Side-chain changes in a nanobody against a DUF1499 domain-containing protein

The target was a DUF1499 domain-containing protein from Actinomycetes: MGSSATTTIDLAVTPDRAVAAVQRVVADNRFTPGEPSPDGHVVAFRTRKTMLSWELDAVATVTEAGAGSRVELTVDTAPGRPKALLDGKKNRKSVEKLAAQVEAAATA

The starting nanobody, numbered sequentially along its chain, was: EVQLVESGGGLVQAGGSLRLSCVASGIGGIIFHMAWYRQPPGNERDWVATIRLFSTEYADSVKGRFTVSRDNAKNTLYLQMNSLEPEDTATYYCWDKITDIWGQGTLVTVSS

Here is the predicted structure of the unmutated complex.
């Protein structure tokens, strides 16, 4: 719990298009891509350190959902953050912002 | 829902090797932040090794002898244990940091 946060969104696009939306967010923000899952439906990446936030490790898991797709986003604080700066509340806000970006990318 | 099942434990002579496996169902295809712990008989559970998306870490007592790795296609976390010593005798557990789920453990006994 502590340093991780998860959120889920449903999208009206196919799983492949949802994966592309996640990849677009990674590229547009110049995040560091990790190795994808073998089937390509799980996208791993690391966000960027900012003045007010440490970098996060993130995974977006894309599945079929009804007429579209579901994206589950999980973030976790990357190593090296000083213990006094751990704040799950910031990770909650960060994962919600990522989800909004993915949703916007999927609907554009 | 996440379930973790360890295997690969057994009896081994000092200096030998074992590879432990932890099959993680419900994880979704990438092992994100998981760790190995061990509990020697009559003692507390001690951290052994951690794997994250972009890094691994090891307790000083196992550095150079143990290697943590993953196979995301099989949803499996591994612990390769080389140059085993009697002090490595313990029940080994895998743990998923994201869900705070523990496996039930696998016993490793290293004889002299």
């Amino acid at each position: 719990m502590g340093s991780s946060a998860t959120t889920t969104i449903d999208l009206a696009v196919t799983p492949d298009r949802a994966v592309a939306a996640v990849q677009r967010v990674v590229a547009d923000n110049r995040f560091t891509p990790g190795e994808p899952s073998p089937d390509g439906h799980v996208v791993a990446f690391r966000t960027r350190k900012t003045m007010l936030s440490w970098e996060l490790d993130a995974v977006a898991t894309v599945t079929e959902a009804g007429a579209g797709s579901r994206v589950e986003l999980t973030v976790d604080t990357a190593p090296g953050r000083p213990k006094a700066l751990l704040d799950g509340k910031k990770n909650r806000k960060s994962v919600e912002k990522l989800a909004a970006q993915v949703e916007a990318a999927a609907t554009a | 829902e996440v379930q973790l099942v360890e295997s690969g434990g057994g009896l081994v002579q000092a200096g030998g090797s074992l590879r432990l496996s932890c099959v993680a169902s419900g994880i979704g295809g990438i092992i994100f932040h998981m760790a190995w712990y061990r509990q020697p008989p009559g003692n507390e559970r001690d951290w052994v090794a951690t794997i994250r998306l972009f890094s691994t870490e090891y307790a000083d007592s196992v550095k150079g002898r143990f290697t943590v790795s993953r196979d995301n296609a099989k949803n499996t976390l591994y612990l390769q244990m080389n140059s085993l010593e009697p002090e490595d005798t313990a029940t080994y557990y895998c743990w998923d940091k994201i869900t705070d789920i523990w496996g039930q453990g696998t016993l490793v006994t290293v004889s002299s």

All structures and binding effects here were computed, and would need experiments to confirm them.

The first candidate carried G29->S/R52->L/F54->M. Binder G29 in CDR1 grazed target S37, P38 and V42. In CDR2, R52 hydrogen-bonded to the target's T77 backbone and touched P79, while F54 lay against target P33, G34, F45, R46 and D57. The candidate ranked lower than the starting design, which remained the reference. Leucine lost the hydrogen bond, and methionine gained target T32 but left P33, G34 and D57. Either loss could have contributed.

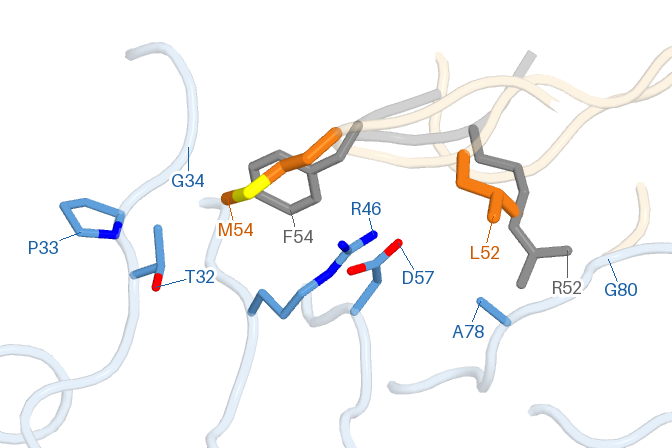
Binder F54->M and R52->L near target P33, G34, R46 and A78, with old side chains gray, new ones orange and target residues blue. In every panel, a dashed line is a polar contact in that particular model; a bond that most other predictions lack is treated as absent in the text.

I30->Y replaced a CDR1 isoleucine that rested on target P36, S37 and V42. The modelled interface improved, and this candidate became the reference. Tyrosine touched target S37, V42 and A44 and hydrogen-bonded to the E35 backbone. Its ring probably suited the small nonpolar strand residues, while its hydroxyl offered a link to the adjoining loop.

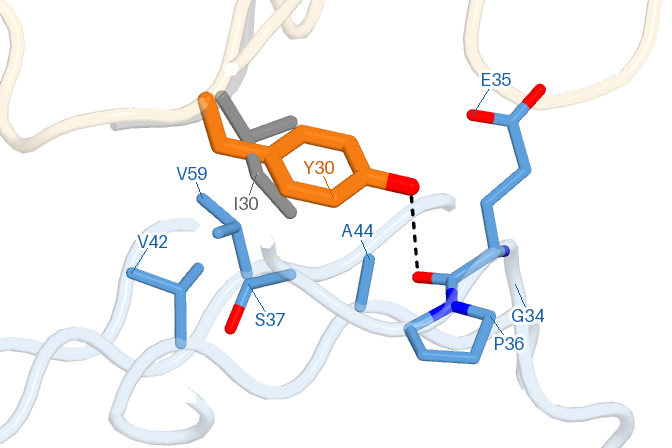
Binder I30->Y beside target E35, S37, V42 and A44.

L53->A/K97->N/I98->L altered CDR2 and CDR3 together. Binder L53 had contacted target A44, F45 and D57; K97 had a hydrogen bond to target S3 and a salt bridge to D76; I98 sat on target T74 and D76. This candidate ranked far lower. It could not be placed reliably on the target, so the smaller side chain at 53 and the lost charge at 97 were only possible causes.

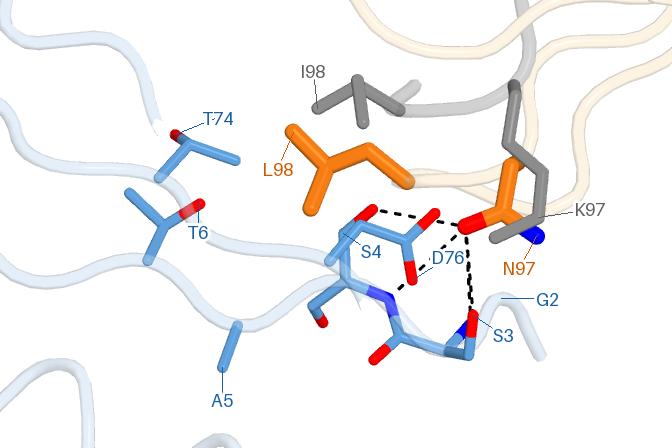
Binder K97->N and I98->L near target S3, T74 and D76.

H33->F exchanged the CDR1 histidine that hydrogen-bonded to target D76. The change was predicted to weaken binding greatly. Phenylalanine still touched the aspartate but could not bond to it, and binder I98 lost its contact there. Covering a carboxylate without supplying a polar partner was probably costly.

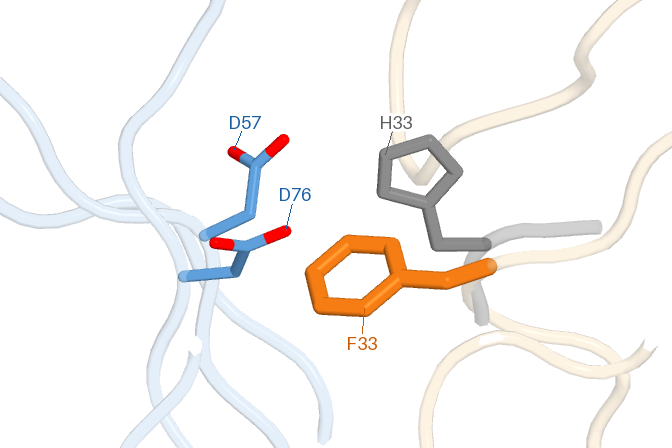
Binder H33->F beside target D57 and D76.

G28->Y/R52->Y/K97->R involved all three CDRs. Binder G28 had only brushed target V42 and T61. Binder R52 and K97 both formed salt bridges with target D76, the former also contacting T77 and P79, the latter S3. Binding was predicted to strengthen, and all three changes joined Y30 in the reference. Y28 reached target T61 and E72, Y52 lay on target P79, and R97 bound both target D76 and the T77 backbone. Binder H33 also gained a hydrogen bond to target D57. Broader packing and the rearranged polar bonds may both have helped, but no change was tested alone.

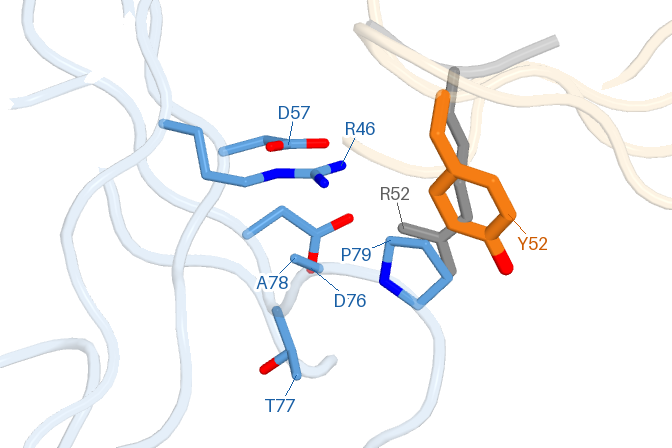
Binder R52->Y near target D76, T77 and P79.

Y30->W/L53->A/I98->T replaced the binder residues touching, respectively, target E35, S37, V42 and A44; A44, F45 and D57; and T74 and D76. The modelled interface deteriorated sharply. Tryptophan kept only target V42 and A44, alanine kept only D57, and threonine made little contact. Binder H33 also lost its bond to target D76. With losses at every site, the cost could not be assigned to one change.

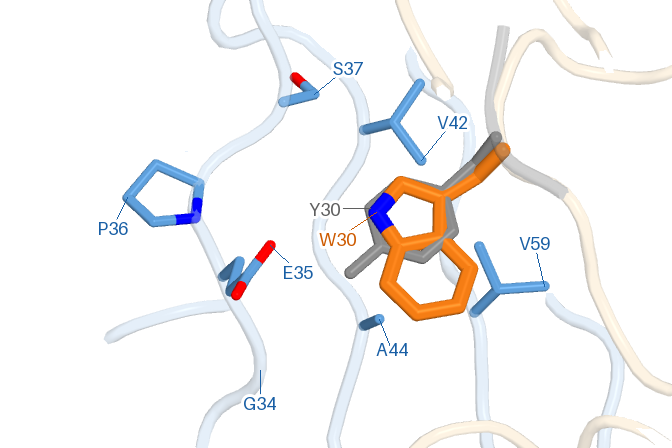
Binder Y30->W beside target E35, V42 and A44.

In Y28->L/R97->I/I98->Y, the outgoing Y28 had touched target T61 and E72, R97 had bound target D76 and T77, and I98 had covered target T74 and D76. The candidate ranked far below the reference. No dependable arrangement of the complex emerged, leaving the removal of a positive charge beside target D76 as a plausible but unproven reason.

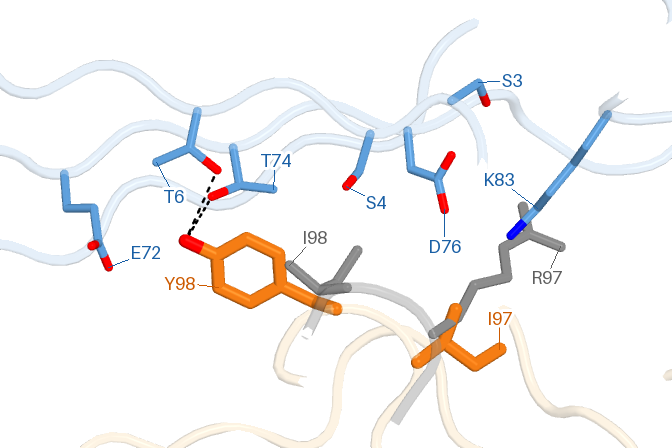
Binder I98->Y and R97->I near target S3, T74 and D76.

R97->Y changed only the CDR3 arginine that paired with target D76 and hydrogen-bonded to the T77 backbone. Predicted binding weakened greatly. Tyrosine scarcely reached the aspartate, and binder F32 lost contact with it too. Since lysine and arginine had both formed the salt bridge, this position appeared to need a long, positively charged side chain.

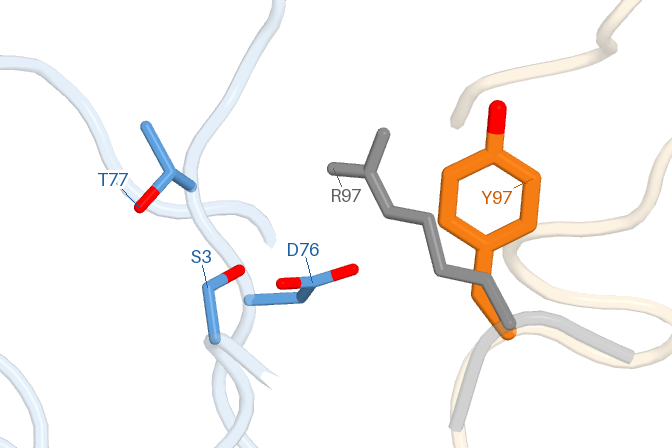
Binder R97->Y with target S3, D76 and T77.

L53->V shortened the CDR2 leucine lying against target A44, F45 and D57. The result ranked much lower. Valine retained contact with target D57, including a hydrogen bond from its own backbone, but no longer reached A44 or F45. Binder Y30 also lost target E35 and S37, suggesting that leucine's length both filled this site and supported the nearby tyrosine.

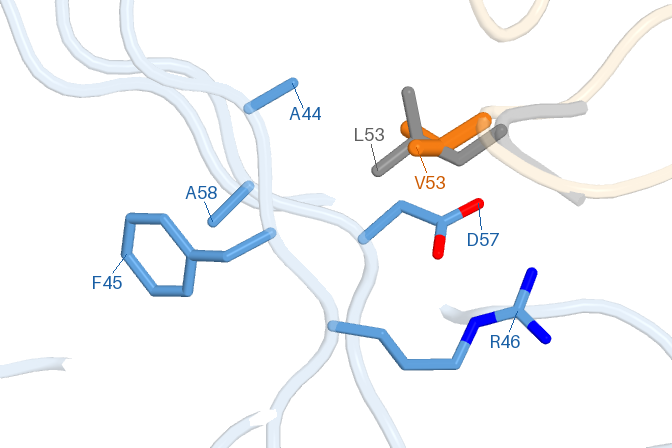
Binder L53->V beside target A44, F45 and D57.

Y30->K put lysine in place of the tyrosine that bonded to the target's E35 backbone and covered S37, V42 and A44. The modelled interface deteriorated severely. Lysine touched only target V42 and V59 and formed no salt bridge with E35. A flexible, charged chain was probably a poor substitute for a ring on these valines.

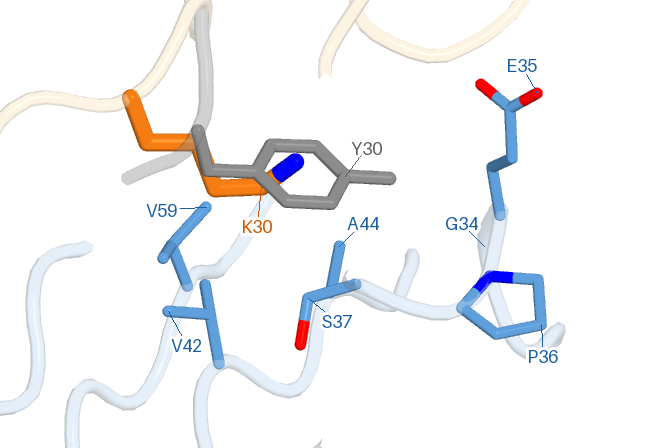
Binder Y30->K near target E35, V42 and V59.

Y52->D replaced the CDR2 tyrosine resting on target P79. It was predicted to weaken binding. Aspartate kept the proline contact and gained a salt bridge with target R46, but also sat close to target D57. Repulsion between the two acids may have outweighed the new ion pair, and binder Y28 also slipped off target T61.

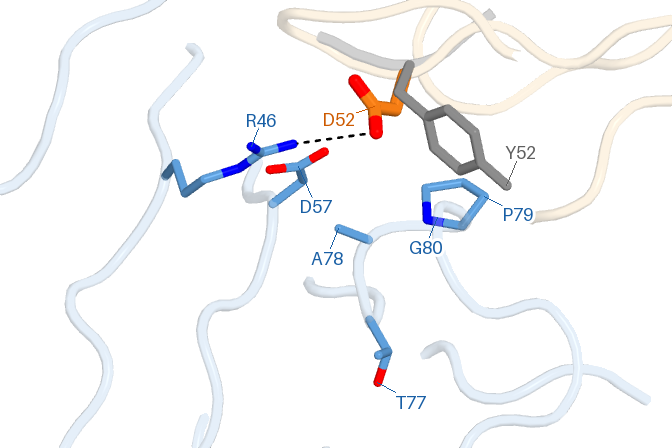
Binder Y52->D with target R46, D57 and P79.

Y28->H swapped the CDR1 ring that touched target T61 and E72. The ranking was essentially unchanged, and the reference kept tyrosine. Histidine held on to target T61 but not E72, which suggested that the glutamate contact mattered little and that a smaller ring could serve.

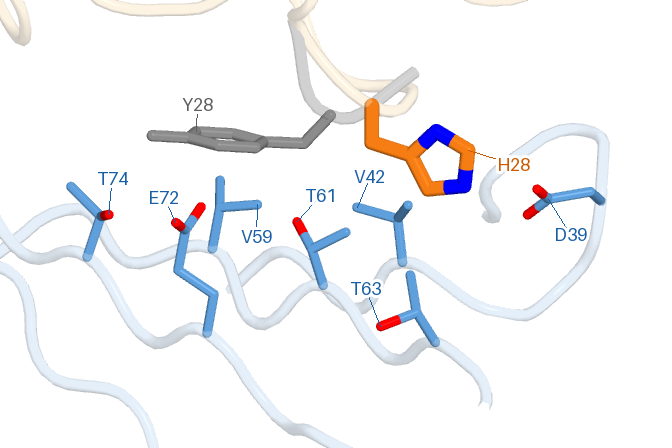
Binder Y28->H beside target T61 and E72.

H33->R substituted arginine for the histidine that hydrogen-bonded to target D57 and D76. This candidate ranked lower. Arginine formed salt bridges with both aspartates and bonded to the target's T77 backbone. However, binder L53 lost its bond to target D57, binder R97 its bond to target T77, and binder I98 its contact with target D76. The charge seemed suitable, but the longer side chain probably disturbed its neighbours.

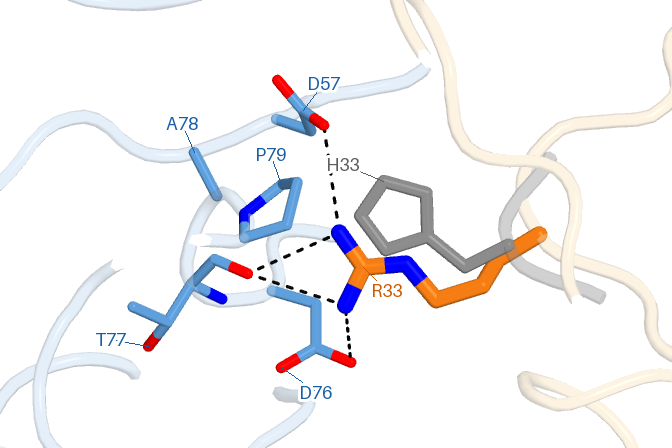
Binder H33->R near target D57, D76 and T77.

F54->Y added a hydroxyl to the CDR2 ring set against target T32, P33, G34 and R46. Predicted binding weakened. Tyrosine kept those contacts and added hydrogen bonds to the target backbone at T32, P33 and G34, so the contacts did not explain the result. One possibility was that removing water from the hydroxyl cost more than the bonds returned.

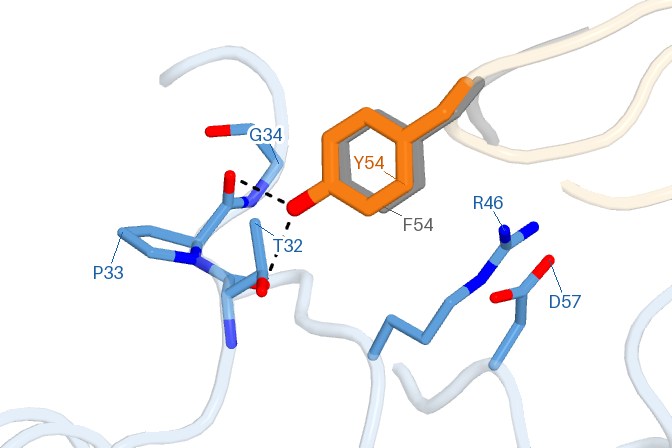
Binder F54->Y beside target T32, P33, G34 and R46.

F32->E changed the CDR1 phenylalanine that spanned target D57, A58, V59 and D76. A large deterioration of the modelled interface followed. Glutamate packed only against target V59 and brought its charge near D57. Lost nonpolar coverage and repulsion probably acted together.

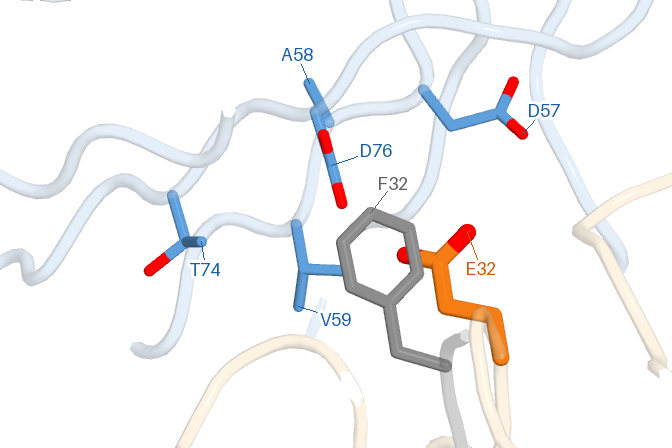
Binder F32->E with target D57, A58, V59 and D76.

Y30->L placed an aliphatic side chain where tyrosine had met target E35, S37, V42 and A44. It ranked lower than the reference. Leucine touched only target V42, and binder framework residue N72 lost target P38. Like isoleucine, tryptophan and lysine, it made no bond to the target's E35 backbone, supporting the idea that tyrosine's shape and hydroxyl worked together.

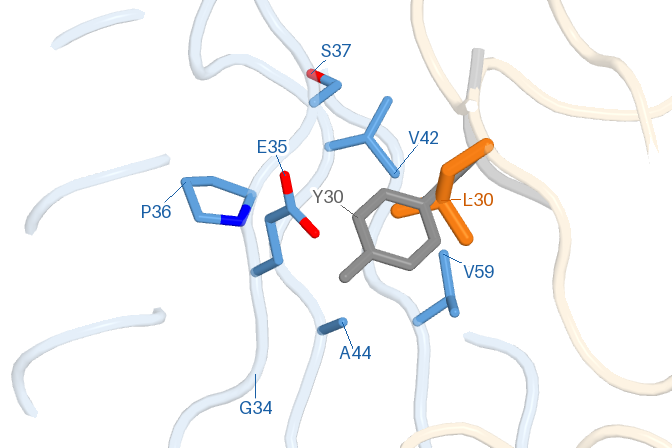
Binder Y30->L near target E35, S37, V42 and A44.

G29->M/Y52->F/I98->L replaced a glycine that skimmed target P38, the tyrosine on target P79 and the isoleucine on target T74 and D76. The combination was predicted to weaken binding greatly. Its modelled placement was too uncertain for contacts to explain why. Added bulk at binder position 29, the missing hydroxyl at 52 or different branching at 98 could each have mattered.

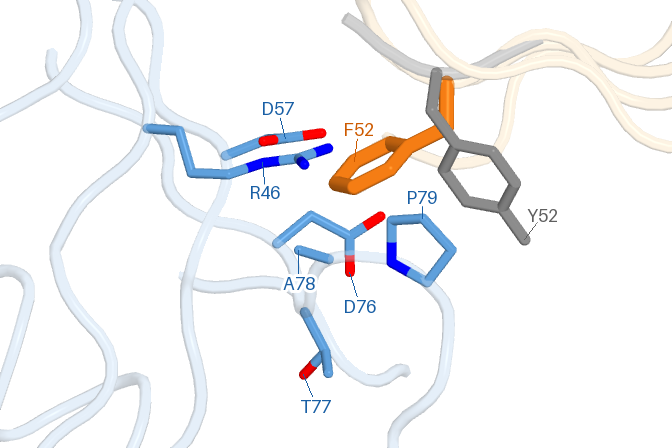
Binder Y52->F near target R46, D57 and P79, with the candidate laid onto the reference's pose.

The best design overall carried G28->Y/I30->Y/R52->Y/K97->R. It ranked far higher than the start, and its interface was predicted with confidence. Its sequence was: EVQLVESGGGLVQAGGSLRLSCVASGIYGYIFHMAWYRQPPGNERDWVATIYLFSTEYADSVKGRFTVSRDNAKNTLYLQMNSLEPEDTATYYCWDRITDIWGQGTLVTVSS

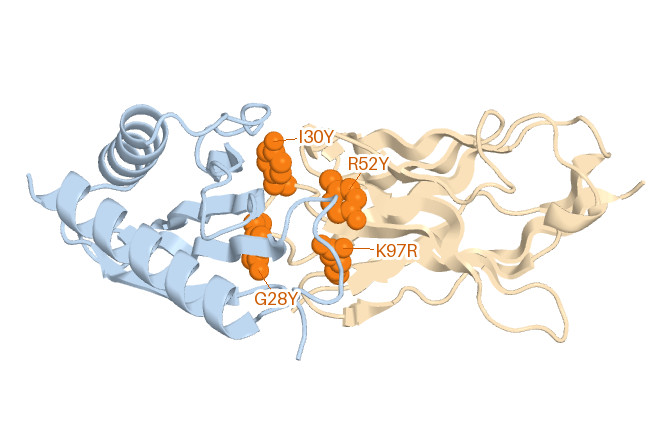
The whole final complex, with the target pale blue, the binder pale orange and the side chains that differ from the start as orange spheres.

The predictions favored a binder that gave target D57 and D76 polar partners and surrounded them with well-fitted nonpolar side chains. At binder position 33, that meant a compact histidine bonding to both aspartates. At 97, it meant a long positive side chain, with arginine also reaching the target's T77 backbone. Packing rested on binder F32 across target D57 to V59, binder L53 against target A44 and F45, and binder F54 on the target's T32 to G34 loop. Tyrosine at binder position 30, covering target V42 and A44 while bonding to the E35 backbone, was the only improvement traced to a single change.

Binder position 28 accepted tyrosine or histidine, and 52 favored tyrosine over aspartate beside target P79. Binder G29 and I98 were changed only in combinations, so their own requirements remained open. The predictions argued against acidic residues near target D57, phenylalanine at binder position 33, tyrosine at 54 or 97, and a shorter side chain at 53. Extra hydrogen bonds or salt bridges were not enough to improve the modelled interface, and the favored side chains were those that suited the local charge while leaving their neighbours' key contacts in place.